Target, a DNA methylase: MKRSPLFSEELGIALGRRNDREYFKWFLASLLFGARISATIAVHTYQAFARHHLLRPRRILDAGWDYLVNPIMREGGYVRYDGRKSTQVLRDCQFLLSEYRGSLSRLHERATDEEDLEAKLLAFYGVGPVTTNIFLRELRPCWAKADPEPLPMVLEAARAVGLDMDAFERKSVAFARIEAGLIRLHKEVR

Starting binder, a 63-residue minibinder: GEEEKEAMMKEGLAVYEEYKDRYPEVKIVYKAFMKLAKETKSVRKVRAMLQFLVDFSQALEYQ

Predicted structure:
């Protein structure tokens, strides 16, 4: 696993390859990070999906709810609301397959602008503004329309450490890494 | 205490020196780290920012 401020890179997800397989891995991870659980549990749960070869929408659907609850969520330590999260993952995989033929690139292509891209993500079951922000902010370098507003906690952390985010191009990998690193830091520096 | 902070400042400088010529953007993060290290008494805050500097710098090799 590569060390990086980026959560995607820490999980071994290579968004720079610009393909649907890597985008889906990051979408799945974002559903887990967007939950009200620790980052550690989200990472461990993603790794459980990876160990069981459940990194594609059809494979996840074929595995089914019972398997996602146990062993997947249990291996990740995702013990509270594991059934609800498993339902969300399954419904979102089905929605992606039904509406976009399993392709997040197609979702991005169909979006007319940044606002419409966010609206299309919000249409997924249980996907709110936090999950949408998580997913899009690490796609800044790859997806022209991925330019979400940095969260208030990011801006607060930047101010606390005296880091000028405007010194980095908003669509650059460097900006995305700064943003992710500030998220990791925020409790320590506020 | 202060001994730990001094060691971390030395490590941050070594990281900066390693990457600065290839990746000028490291300077921005390094300056923030050094300012924080000089201004705060919290070893925990300095350690967290040092780890960020290290991770950010090392990741530049993967672009």
């Amino acid at each position: 696993m590569k060390r990086s401020p980026l959560f995607s890179e820490e999980l071994g997800i290579a968004l720079g390859r610009r393909n649907d397989r890597e985008y889906f891995k990051w979408f799945l991870a974002s559903l887990l990070f967007g939950a009200r659980i620790s980052a550690t549990i989200a990472v461990h749960t993603y790794q459980a999906f990876a160990r069981h070869h459940l990194l594609r929408p059809r494979r996840i659907l074929d595995a089914g709810w019972d398997y996602l609850v146990n062993p997947i969520m249990r291996e990740g330590g995702y013990v509270r609301y594991d059934g609800r999260k498993s339902t969300q993952v399954l419904r979102d995989c089905q929605f992606l397959l039904s509406e976009y033929r399993g392709s997040l690139s197609r979702l991005h292509e169909r979006a007319t602008d940044e606002e419409d891209l966010e609206a299309k993500l919000l249409a997924f079951y249980g996907v709110g503004p936090v999950t949408t922000n998580i997913f899009l902010r690490e796609l800044r370098p790859c997806w022209a329309k991925a330019d979400p507003e940095p969260l208030p906690m990011v801006l607060e952390a930047a101010r606390a450490v005296g880091l000028d985010m405007d010194a980095f191009e908003r669509k650059s990998v460097a900006f995305a890494r700064i943003e992710a690193g500030l998220i990791r830091l925020h409790k320590e520096v506020r | 205490g202060e001994e730990e902070k001094e060691a971390m400042m030395k490590e941050g400088l070594a990281v900066y020196e390693e990457y600065k010529d290839r990746y000028p953007e490291v300077k921005i993060v390094y300056k923030a780290f050094m300012k924080l290290a000089k201004e705060t008494k919290s070893v925990r805050k300095v350690r967290a920012m040092l780890q960020f500097l290290v991770d950010f710098s090392q990741a530049l090799e993967y672009q």

The site combined a largely hydrophobic patch near the target's C-terminus with a loop at its N-terminus. The starting binder engaged it mainly through helix 3, which placed M49, F52 and F56 against nonpolar target side chains, including V161, I178 and L185. On either side, binder R44 and D55 formed salt bridges with target E188 and R3, respectively. Helix 2 added contacts from I28 and A32. All structures and binding effects were computed, and none was checked by experiment.

The first design, R44K/D55E, was inferior by the score to the starting binder. Both substitutions lay in helix 3 and conserved charge. K44 kept the salt bridge to target E188 but not the arginine's packing against it. The longer E55 lost the salt bridge to target R3 and the contact with S4, retaining only P5, which suggested that reach mattered as well as charge.

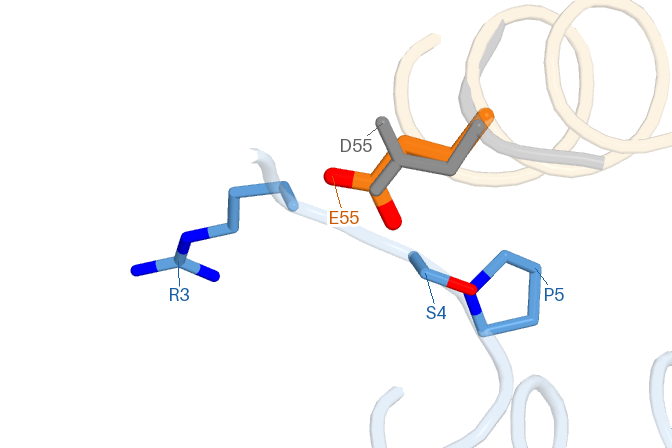
D55E near target R3, S4 and P5, with the old side chain in gray, the new one in orange and target residues in blue. Only one of the repeated predictions is pictured each time, with dashes for its possible hydrogen bonds; the text follows the consensus of the predictions, so the two can differ.

With R44N/F56D, the modelled interaction became much weaker than that of the starting binder, and no reliable binding arrangement emerged. F56 had rested against target A174, R177 and I178. Aspartate probably fitted poorly on this mostly nonpolar surface, while neutral asparagine at 44 could not form the salt bridge to target E188.

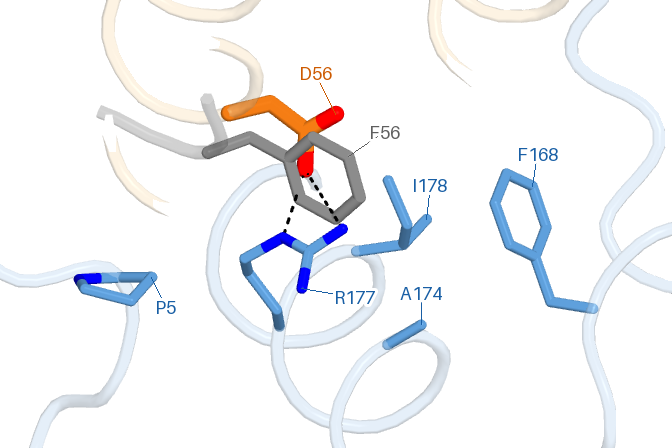
F56D beside target F168, A174, R177 and I178.

D55Y/Y62D was predicted to be very harmful. Y55 touched target R3 and P5 but had no negative charge to pair with the arginine. Near the end of helix 3, Y62 had lain against target K2, whereas D62 found no lasting partner. Contact with target V161 also passed from binder M49 to A32.

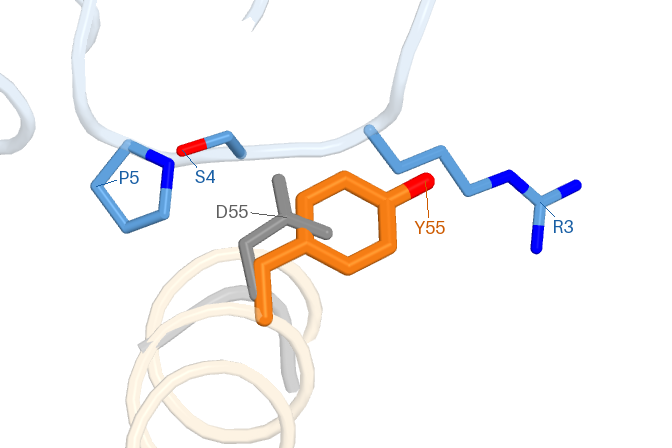
D55Y beside target R3, S4 and P5.

K45F/Q58S, also in helix 3, was inferior by the score. K45 had contacted target V189 alone, and the phenylalanine added A160, V161 and L185. Position 58 only grazed the target in either form. However, binder R44 lost its salt bridge to target E188, A48 lost contact with the same residue, and F52 exchanged target P5 for L182. The added hydrophobic contact may have come at the expense of the surrounding fit.

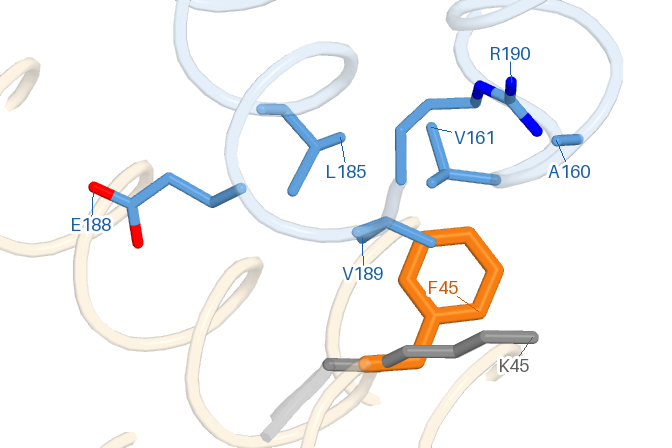
K45F among target A160, V161, L185 and V189.

R44K/F52E greatly weakened the modelled interaction and left the binder's placement uncertain. F52 had occupied the middle of the interface, against target P5, I178, G181 and L185. Burying a carboxylate there would cost hydration with little in return, a likely liability beyond the lysine at 44 already seen in the first design.

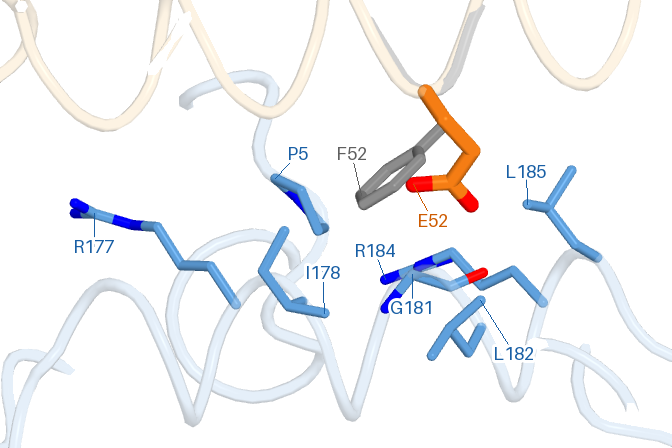
F52E near target P5, I178, G181 and L185, with the variant laid onto the earlier design's pose.

E25W/F52L was likewise far inferior by the score, with no dependable model of the complex. E25, in helix 2, had only brushed target F168. Leucine kept position 52 hydrophobic but may not have filled the space of the flat aromatic ring, although the bulky tryptophan at 25 could also have been responsible.

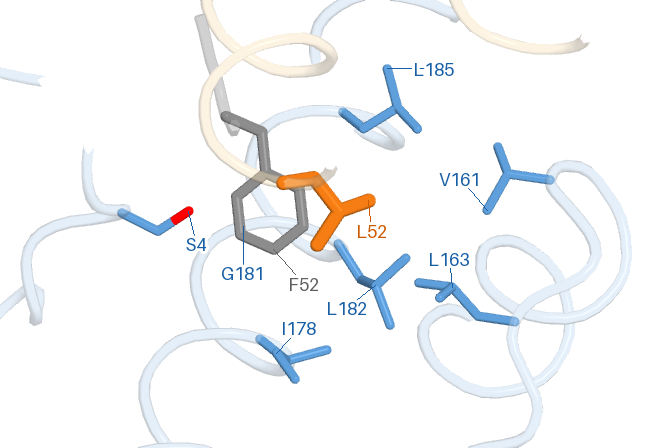
F52L among target L163, I178, G181, L182 and L185.

Q63L was predicted to be helpful, and this design became the running best. The binder's terminal glutamine had hydrogen-bonded to target R177, whereas leucine made no persistent contact. That bond was evidently dispensable, but the contacts at 63 did not explain the gain. In this design, neighboring Y62 lay against target K2 and R3 and hydrogen-bonded to the R3 backbone.

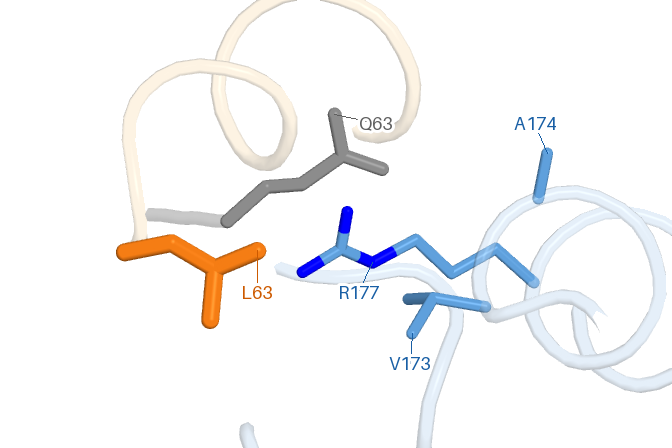
Q63L near target V173, A174 and R177.

Relative to the Q63L design, V29I/D55E made the modelled interaction much weaker. In helix 2, V29 had lightly touched target L163 and I178, and isoleucine made fuller contact with both and with F168. E55 touched target R3 and P5 but again failed to form the salt bridge. The extra hydrophobic contact may have been too little compensation, or may itself have crowded the interface.

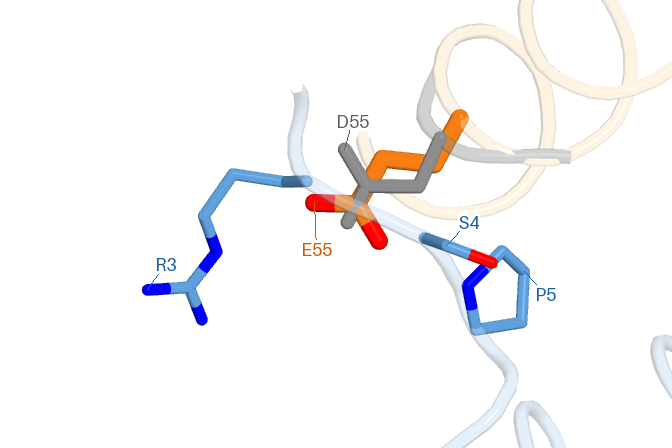
D55E beside target R3, S4 and P5.

A48W/A59W was predicted to be strongly harmful, and the binder could not be placed reliably. Both helix 3 alanines had sat close to the target, A48 against E188 and A59 against S4 and R177, with a backbone hydrogen bond to the latter. There was probably too little room for tryptophan at one or both positions.

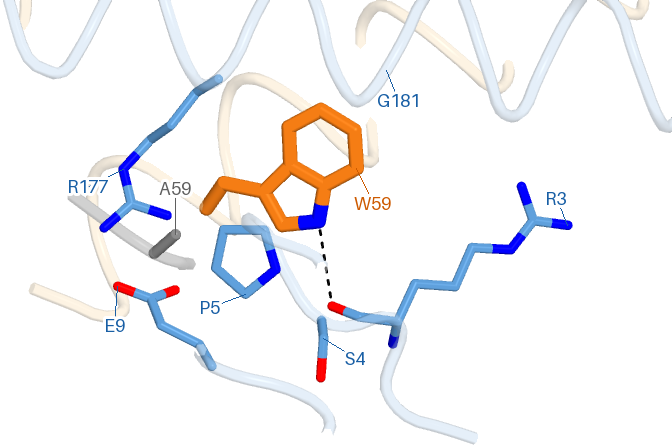
A59W near target R3, S4, P5 and R177.

M49F/Y62Q was far inferior to the running best by the score. F49 kept the methionine's contact with target V161 and added L185, but Q62 merely skimmed target K2, giving up the tyrosine's packing and its hydrogen bond to the R3 backbone. Binder D55 also lost its salt bridge to target R3, and F52 its contact with P5. The hold on the target's N-terminal loop thus appeared to loosen at several points.

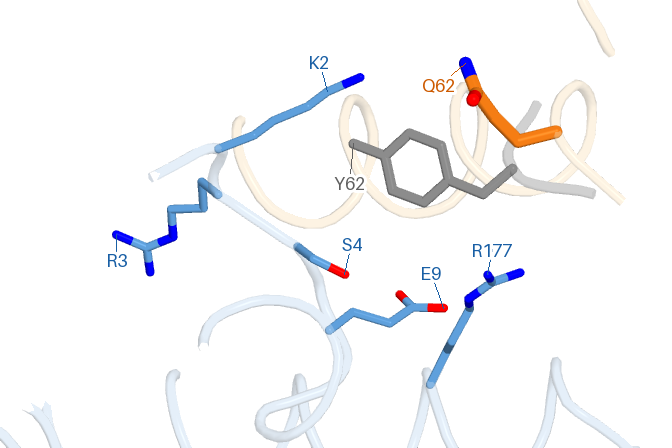
Y62Q near target K2, R3 and S4.

The modelled interaction also became much weaker with K45E/Y62E. E62 made only glancing contact with target K2, despite their opposite charges. E45 still touched target V189 but no longer E188, which the lysine had reached in the running best, and binder R44 lost its salt bridge to E188. Repulsion between the two glutamates was a plausible cause. New contacts from helix 2 to target V161 and L163 did not offset the losses.

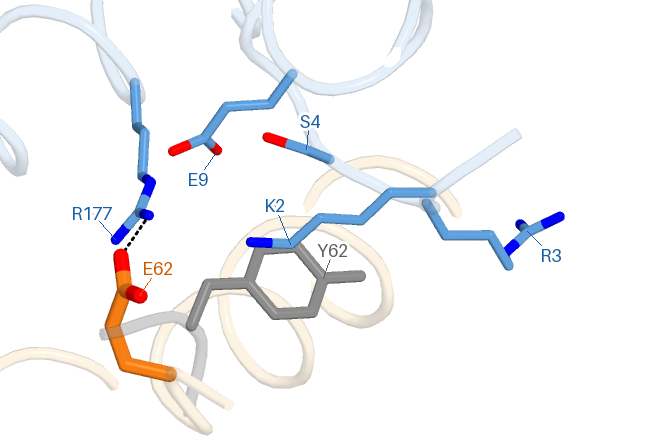
Y62E near target K2, R3 and S4.

V29Y/A59Y was predicted to be very harmful and yielded no trustworthy arrangement of the two proteins. It put large rings where valine had lightly met target L163 and I178 and where alanine had fitted against target S4 and R177. As with the tryptophan pair, crowding was the likely explanation.

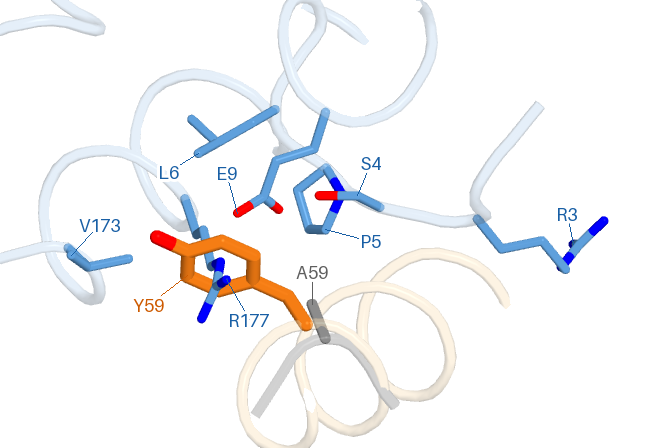
A59Y near target S4, P5 and R177, with the variant laid onto the earlier design's pose.

F52K/D55Y was far inferior by the score, and its binding mode was unresolved. Lysine brought a charge to the nonpolar surface around target I178 and L185, while tyrosine removed the charge that had paired with target R3. Each position thus appeared to lose the chemistry its surroundings favored.

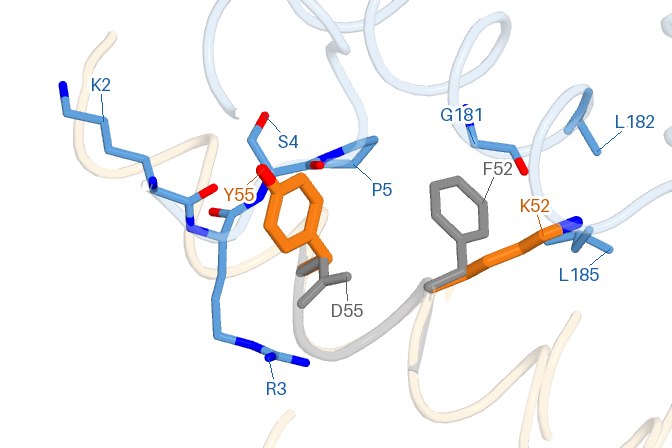
F52K/D55Y near target R3, P5, G181 and L185, with the variant laid onto the earlier design's pose.

R44W/F56N made the modelled interaction much weaker. W44 had no stable contact to replace the arginine's salt bridge to target E188. The small, polar N56 only grazed target P5, R177 and I178, where phenylalanine had packed against A174, R177 and I178. Binder F52 traded target P5 for L163 and L182, consistent with a rearranged hydrophobic center.

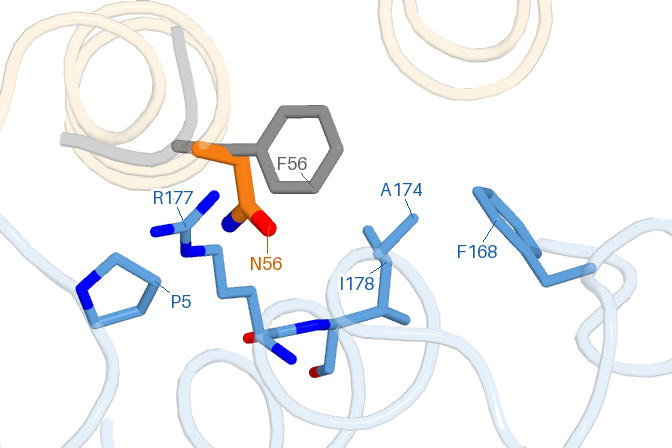
F56N near target P5, A174, R177 and I178.

I28A/D55W was predicted to be strongly harmful. In helix 2, the shorter A28 kept target F168 but lost A167. W55 spread across target R3, S4, P5, G181 and R184, without the aspartate's salt bridge. The binder shifted, and its R44 and K45 lost their contacts with target E188 and V189, respectively. The large ring may have gained local contact by displacing the helix.

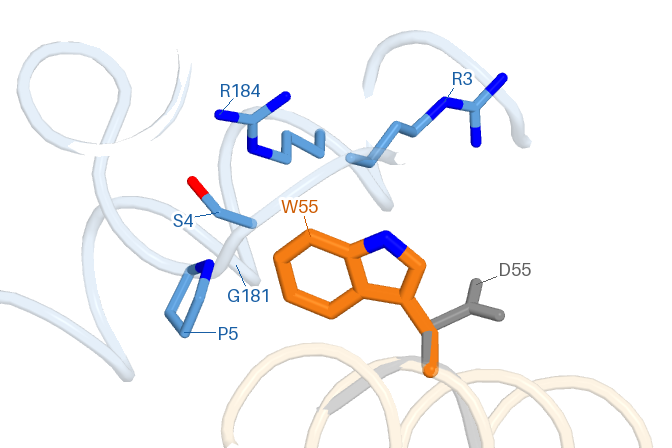
D55W among target R3, S4, P5, G181 and R184, with the old binder laid onto the new pose.

I28V/A32G was superior by the score and replaced Q63L as the running best, with L63 retained. V28 contacted target G162 instead of A167 and F168, and G32 gave up the alanine's contact with target L163. The binder moved, bringing its V29 against L163 and adding hydrogen bonds from binder E11 and R44 to the backbones of target M1 and E188. Binder F52 lost target P5 and I178. Less bulk on helix 2 may have allowed a better seating, although the I28A design showed that shrinking position 28 did not guarantee a gain.

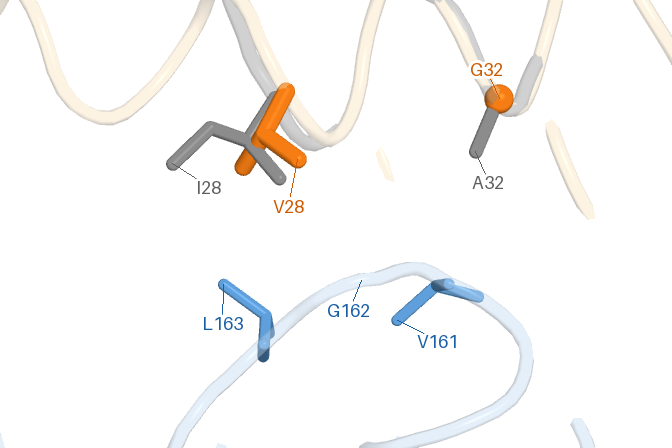
I28V/A32G near target V161, G162 and L163, with the old binder laid onto the new pose.

Against this running best, A59I/Y62H greatly weakened the modelled interaction. In the shifted arrangement, A59 had touched target I178, while Y62 had hydrogen-bonded to target R3 and lain across V173, A174 and R177. Isoleucine added contacts with A174 and R177, but histidine only brushed R3. The branched side chain may have intruded on the surface used by the tyrosine, which the smaller histidine did not cover.

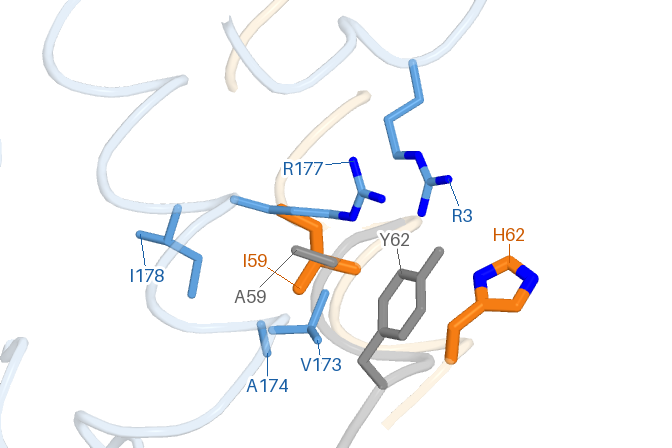
A59I/Y62H near target R3, V173, A174, R177 and I178.

E25Q/G32A was predicted to be helpful and was carried forward. Neither glutamate nor glutamine at 25 made a sustained contact with the target. The restored alanine at 32 now met target V161, rather than L163 as at the start. Its methyl group may have filled a small gap and steadied helix 2, but its effect could not be separated from the removal of charge at 25.

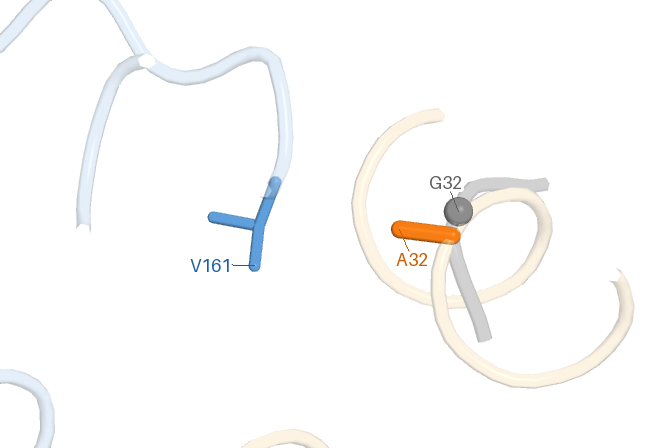
G32A beside target V161.

This last design was the best overall. It differed from the starting binder by E25Q/I28V/Q63L, was far superior to it by the score, and had a confidently predicted interface.

Final sequence: GEEEKEAMMKEGLAVYEEYKDRYPQVKVVYKAFMKLAKETKSVRKVRAMLQFLVDFSQALEYL

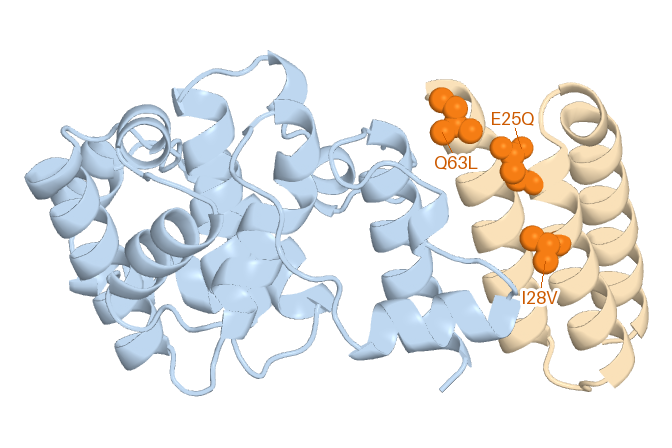
The whole final complex, with the target in pale blue, the binder in pale orange and the side chains that differ from the start as orange spheres.

Overall, the predictions favored a binder with an aromatic center flanked by charge pairs, although paired substitutions left most individual roles inferred. In the final model, F52 covered target L163, G181, L182 and L185, and F56 covered target L163, F168 and I178, supported by binder M49 against target V161 and L185. Arginine at 44 and aspartate at 55 paired with target E188 and R3, lysine at 45 rested against target V189, and tyrosine at 62 lay across target V173, A174 and R177 while hydrogen-bonding to R177. Compact side chains suited the close approaches, with valine at 28 and 29 and alanine at 32, 48 and 59. The predictions argued against charged or polar residues at 52 and 56, larger residues at 29, 48 and 59, and replacing R44, D55 or Y62, even with similar side chains. Extra local contact was not favored when it came with the loss of either salt bridge.